# Nanobody variants against a PemK/MazF family toxin

The target is a type II toxin-antitoxin system PemK/MazF family toxin: MRWWPEPTAGEIVWCHFPDNIHPKPKPRPGLIVSTKEDDEGMTFVSVAYGTSQKTDRLYSGEFRIAKSEHPAAYNSAGLSYDTKFDLRNVLELPFNDAYFSVPPHAPHGQLPKLGTLHPSMVKIAATAFAAASK

The starting nanobody, numbered sequentially along its chain: EVQLVESGGGVVQPGGSLRLSCAASGSMDMLILVYWYRQAAGIERELIATITSGGIATYVDSVKGRFTISRDNSENTMYLQMNSLRAEDTGLYYCAAGHLRGIKPKMYWGQGTLVTVSS

This is the structural model for those sequences.
Amino acid sequence: MRWWPEPTAGEIVWCHFPDNIHPKPKPRPGLIVSTKEDDEGMTFVSVAYGTSQKTDRLYSGEFRIAKSEHPAAYNSAGLSYDTKFDLRNVLELPFNDAYFSVPPHAPHGQLPKLGTLHPSMVKIAATAFAAASK
Amino acid sequence: EVQLVESGGGVVQPGGSLRLSCAASGSMDMLILVYWYRQAAGIERELIATITSGGIATYVDSVKGRFTISRDNSENTMYLQMNSLRAEDTGLYYCAAGHLRGIKPKMYWGQGTLVTVSS
């Protein structure tokens, strides 16, 4: 069991989001919303689900990073596809190799990091967060 | 439960400055996002600035370069520094904060502080 160093909110990470179907789901981009430590000093993250599916349609609480719309933010996030994040679909997970893996080509070395949410996306993400709270 | 209390509103001449404060109290451990909104008479409440827990600030065009949002984590207090004030900045200024209760996004709102810019 390898535990990863604590990330910061706004990082895009390579996450095996658990589901009820697959024992090891394929990894997807996840947006780190917050972090905390347990009583033993182990890092847990709250991570918003990201998907490249149906990015042309946004429901309340979602926002997208699309290459044609925000190329700098797309590159900063380390995305290979247009991606939307769902702030109504946040999971709390231990920040270890059971749930997070190094992405292909290790763009940040031996870290499960794709990139970072660009400042130009912060207003859009904050608006989606407010919508998700309703 | 989190409570937000704004202060620092008042009357100021055009070109003047004010610093608004938003104090957080209650059992909130960390604010993920802080927002400042304003509402002028007859106009819908508008978002004017946000700041993330990591200190990334964004602004609408009408205040960019004049207003600065900041946070003091040691005092659980957030600020809006308003410079080069104009008559159109007159309105009721609200702070709001985003938090996760468990995995659920929640928003908390202050009651507002009045800013009047008049000669």

All structures and binding effects described here are computed rather than measured.

(1) The I32V+K106E variant's predicted affinity sinks far below that of the starting design. The binder's Ile32, in CDR1, rests against target Val33, Ser34 and Phe129, while its Lys106, in CDR3, only grazes target Phe129 and Ser133. The variant has no reliable bound structure, and the effects of the shorter side chain and the reversed charge cannot be separated.

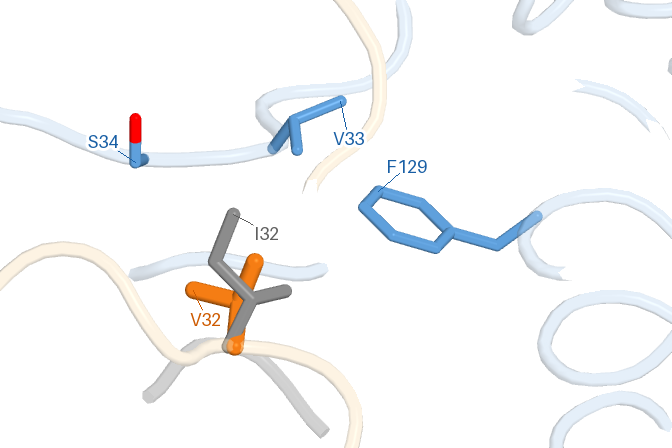
I32V overlaid on the earlier pose, with the old side chain in gray, the new one in orange and target Val33, Ser34 and Phe129 in blue. Only one of the repeated predictions is pictured each time, with dashes for its possible hydrogen bonds; the description keeps to bonds found in a majority of the models.

(2) When you put I56R into the starting binder, predicted affinity falls sharply. Ile56, in CDR2, lies against Pro119 in a helical part of the target. The variant cannot be placed with confidence, but a long, charged arginine is plausibly a poor partner for that nonpolar ring.

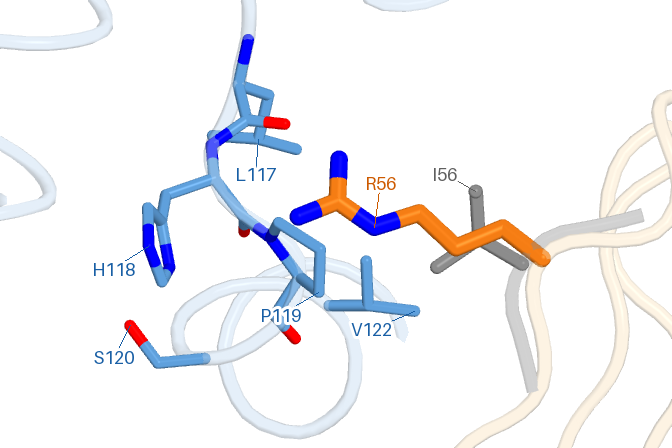
I56R overlaid on the earlier pose, near target His118, Pro119 and Val122.

(3) Once P105A is introduced, the binder is expected to hold the target much more loosely than the starting design does. Pro105, in CDR3, nestles against target Phe129, Ala132 and Ser133. Alanine offers less surface and frees the backbone, either of which could explain why no convincing complex emerges.

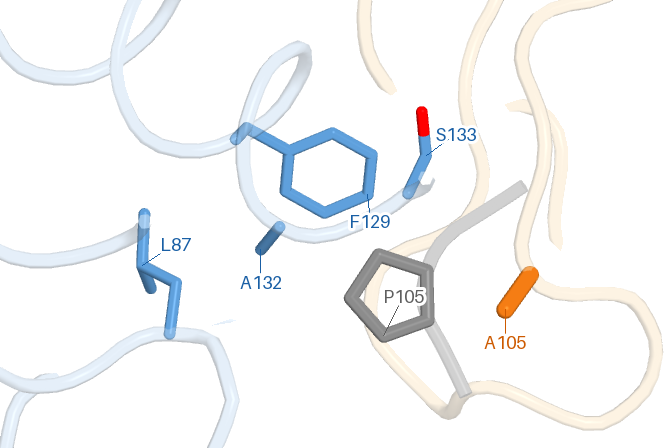
P105A overlaid on the earlier pose, with target Leu87, Phe129, Ala132 and Ser133.

(4) When M107T is modeled, the complex is strongly destabilized relative to the start. The binder's Met107 reaches from CDR3 to the target's helical Ala130 and Ser133. Short, branched threonine may be unable to cover these small residues, though its placement is uncertain.

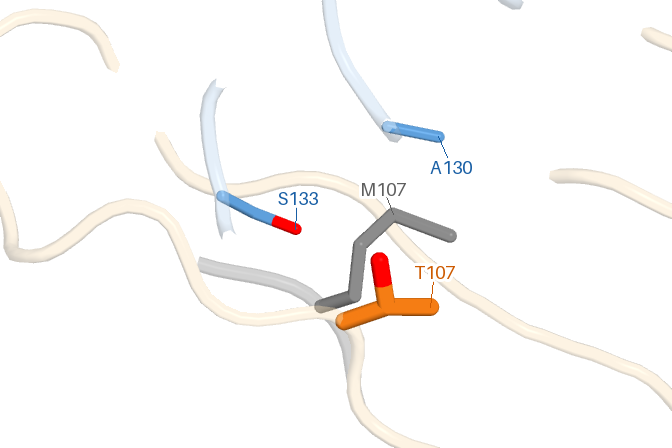
M107T overlaid on the earlier pose, beside target Ala130 and Ser133.

(5) With M107L, predicted binding also weakens greatly, and the starting design stays ahead. Leucine is hydrophobic and close to methionine in size, yet it gives no dependable binding geometry. This suggests that the surface at target Ala130 and Ser133 suits a flexible, unbranched chain.

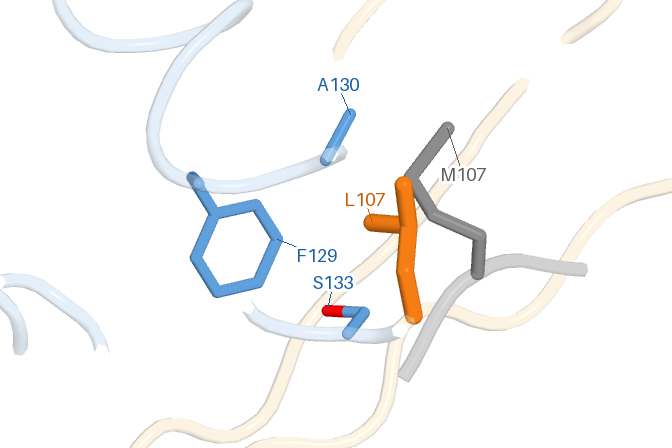
M107L beside target Phe129, Ala130 and Ser133.

(6) The L100S+P105I variant's computed affinity drops far below the starting level, with no clear bound arrangement. Both original CDR3 residues touch target Phe129, and the binder's Leu100 also meets target Val33. Serine gives up nonpolar surface and isoleucine gives up proline's rigidity, so either could be responsible.

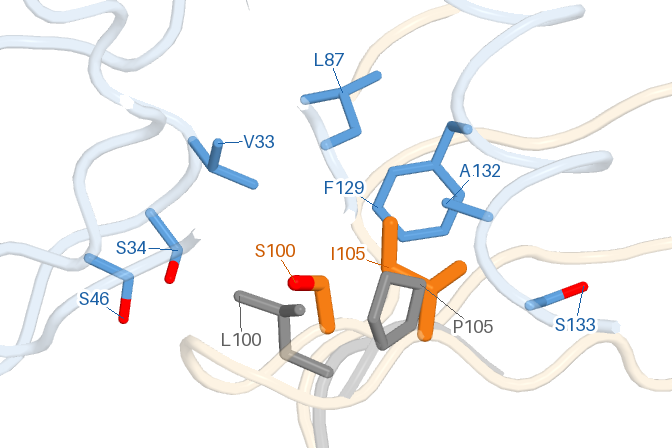
L100S+P105I overlaid on the earlier pose, with target Val33, Phe129, Ala132 and Ser133.

(7) When you put L33F into the binder, predicted affinity rises. Leucine at this CDR1 position contacts target Ala126 and Phe129, and phenylalanine keeps both while adding Ala125. The small alanines probably leave room for a broad ring to lie against the helix. This becomes the best design so far.

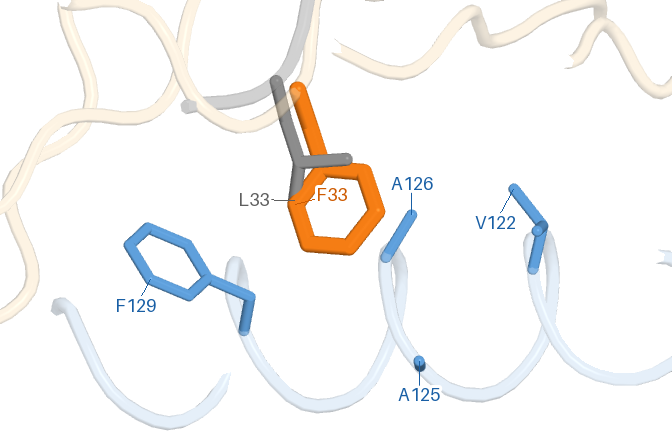
L33F with target Val122, Ala125, Ala126 and Phe129.

(8) Once P105F+K106E is added to the L33F design, the binder is predicted to bind far more loosely. A bulky ring replaces the proline that fits against target Phe129, Ala132 and Ser133, and the lysine next to it turns acidic. With two mutations and no trustworthy structure, the cause remains open.

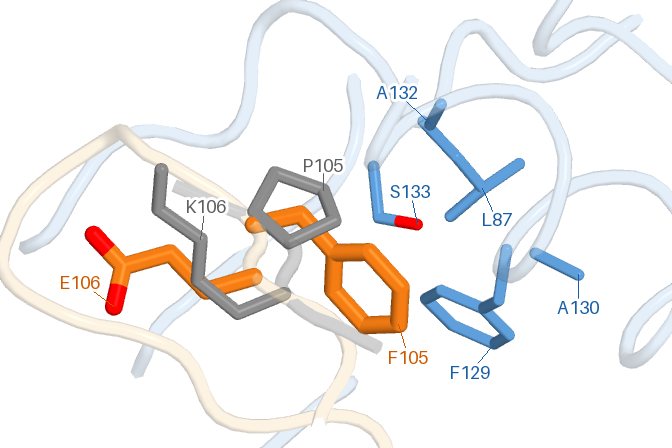
P105F+K106E with target Leu87, Phe129, Ala130, Ala132 and Ser133.

(9) When T58Y+M107K is modeled, the complex is less stable than with L33F alone. In CDR2, Tyr58 keeps threonine's contact with target Val122 and adds Lys123. In CDR3, Lys107 retains target Ala130 but loses Ser133, and the binder's Leu100 parts from target Val33. These losses may outweigh the gain, although neither mutation is tested alone.

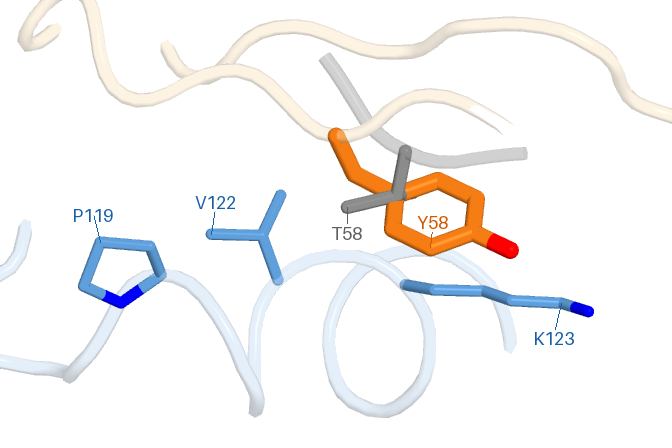
T58Y with target Pro119, Val122 and Lys123.

(10) With Y35Q+L100T, predicted binding weakens severely against the best design so far. The binder's Tyr35 leans on target Ala126 and hydrogen-bonds to its backbone, while the binder's Leu100 touches target Val33 and Phe129. Both replacements are smaller and more polar, which could erode this packing, but the variant's own contacts cannot be established.

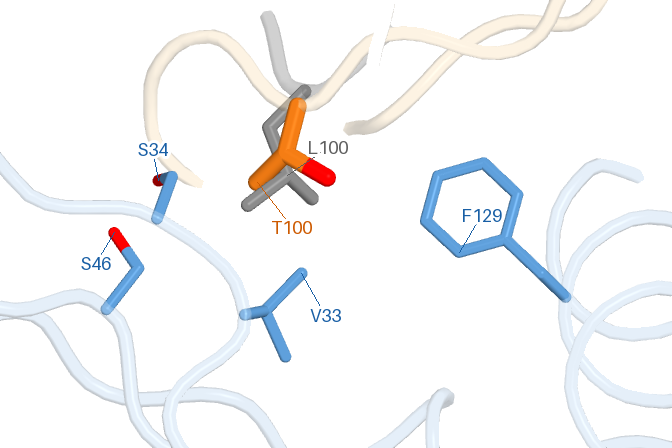
L100T overlaid on the earlier pose, with target Val33, Ser34, Ser46 and Phe129.

(11) The F33M variant's predicted affinity falls far below the best design so far, and its position on the target is unresolved. Phenylalanine has now outperformed both leucine and methionine, suggesting that target Ala125, Ala126 and Phe129 favor a flat, rigid ring. The binder keeps Phe33.

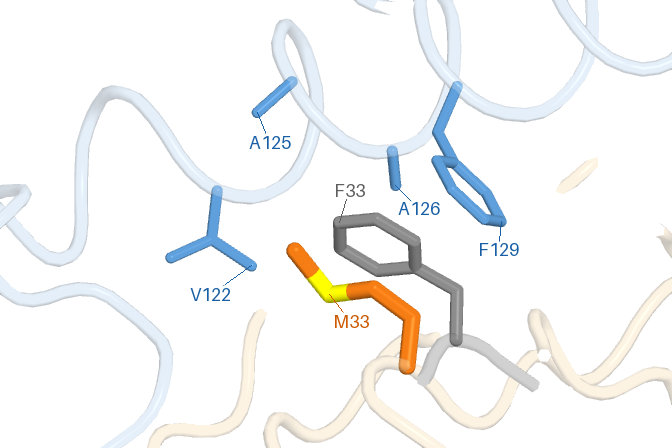
F33M with target Val122, Ala125, Ala126 and Phe129.

(12) When you put T58D into the L33F design, computed affinity climbs. The binder's Thr58 touches only target Val122, whereas Asp58 also meets target Lys123 and hydrogen-bonds to its backbone. That bond is a likely source of the gain. A negative charge may also suit the nearby lysine, although no salt bridge is seen. T58D is carried forward.

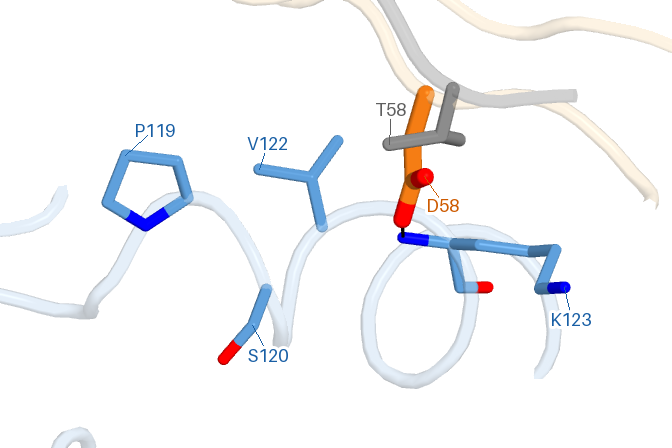
T58D with target Pro119, Ser120, Val122 and Lys123.

(13) Once M30G is introduced, the binder is expected to grip more tightly than the L33F+T58D design. Neither methionine nor glycine makes a lasting target contact at this CDR1 position, and the binder's Leu100 even loses touch with target Val33 and Phe129. The contacts do not explain the gain, though glycine might let the loop relax. M30G is kept.

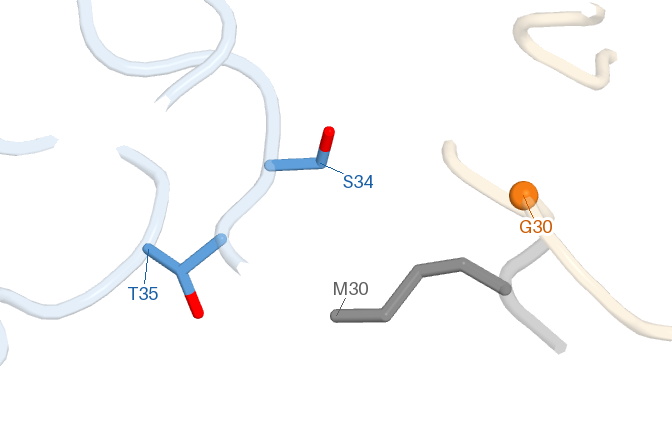
M30G with target Ser34 and Thr35.

(14) When I32V+I103G is modeled on that design, the complex is further stabilized, and both mutations are kept. The binder's Val32 holds target Val33 and Phe129, as isoleucine did. In CDR3, Ile103 lay against target Val90 and Leu91, whereas Gly103 only brushes Arg88 and Val90. Elsewhere, the backbone of binder Leu31 gains a hydrogen bond to target Ser34, binder Ser53 gains one to the backbone of target Val33, and binder Leu100 reaches target Val90. Less bulk may let the loops settle against the target's strands, but neither mutation can take the credit alone.

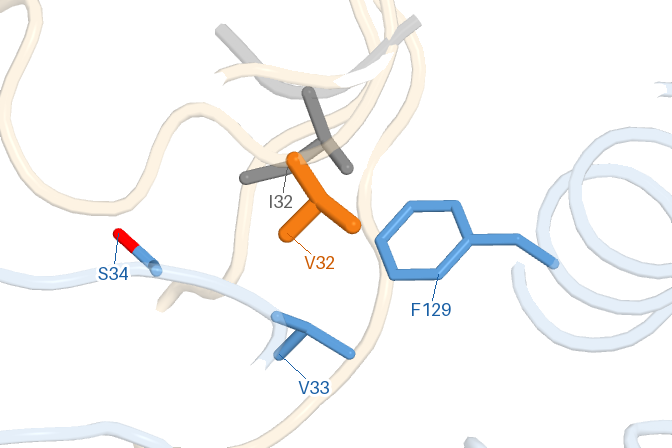
I32V with target Val33, Ser34 and Phe129.

(15) With L31V+P105F, predicted binding becomes much weaker than in the best design so far. The binder's Phe105 keeps proline's partners and adds target Leu87 and Val90. However, binder Val31 lacks leucine's backbone hydrogen bond to target Ser34, and binder Thr50 loses target Lys123. The large ring may shift the binder, or valine may reshape CDR1, and the pair is dropped.

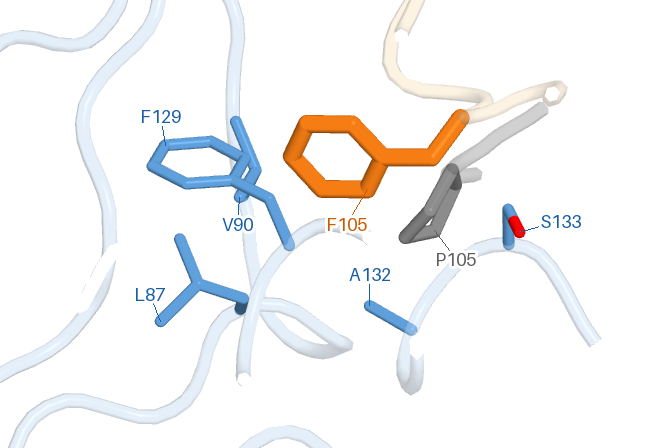
P105F with target Leu87, Val90, Phe129, Ala132 and Ser133.

The best design overall carries M30G+I32V+L33F+T58D+I103G. Its interface is modeled with confidence, and its predicted binding is far stronger than the starting design's.

Its sequence is: EVQLVESGGGVVQPGGSLRLSCAASGSMDGLVFVYWYRQAAGIERELIATITSGGIADYVDSVKGRFTISRDNSENTMYLQMNSLRAEDTGLYYCAAGHLRGGKPKMYWGQGTLVTVSS

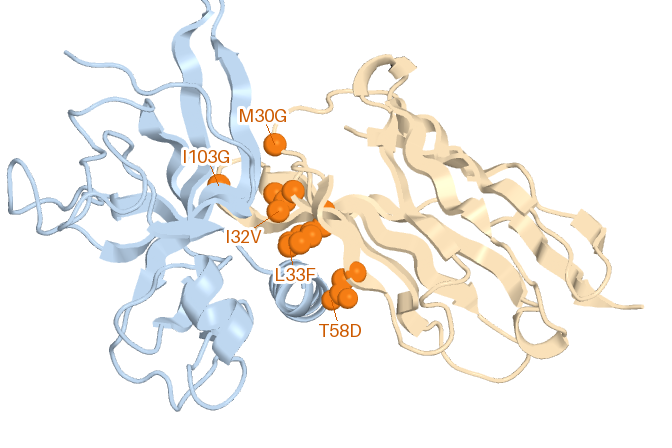
The whole final complex, with the target in pale blue, the binder in pale orange and the side chains that differ from the start as orange spheres.

What does this target want from a binder? The predictions favor close, mostly nonpolar coverage of its helical surface from Pro119 to Ser133, especially around Phe129. On the binder, that means an aromatic Phe33, a compact Pro105 and a flexible Met107, supported by hydrophobic Val32 and Leu100. At the other end, the binder's Ile56 covers target Pro119 and joins binder Thr50 and Thr52 around target Val122.

The favored hydrogen bonds all involve backbone. Binder Asp58, Tyr35 and Ser53 reach the main chain of target Lys123, Ala126 and Val33, respectively, and the main chain of binder Leu31 meets target Ser34. Glycine is favored at binder position 30, and at 103 when paired with Val32.

The predictions argue against arginine at binder position 56, an aliphatic chain at 33, alanine at 105, and threonine or leucine at 107. Larger residues at 105, polar ones at 100, and binder Val31, Gln35, Glu106 and Lys107 also deserve caution, though they appear only in paired mutations. Added contacts are no guarantee of better predicted binding, so judge each larger side chain by what the rest of the interface keeps.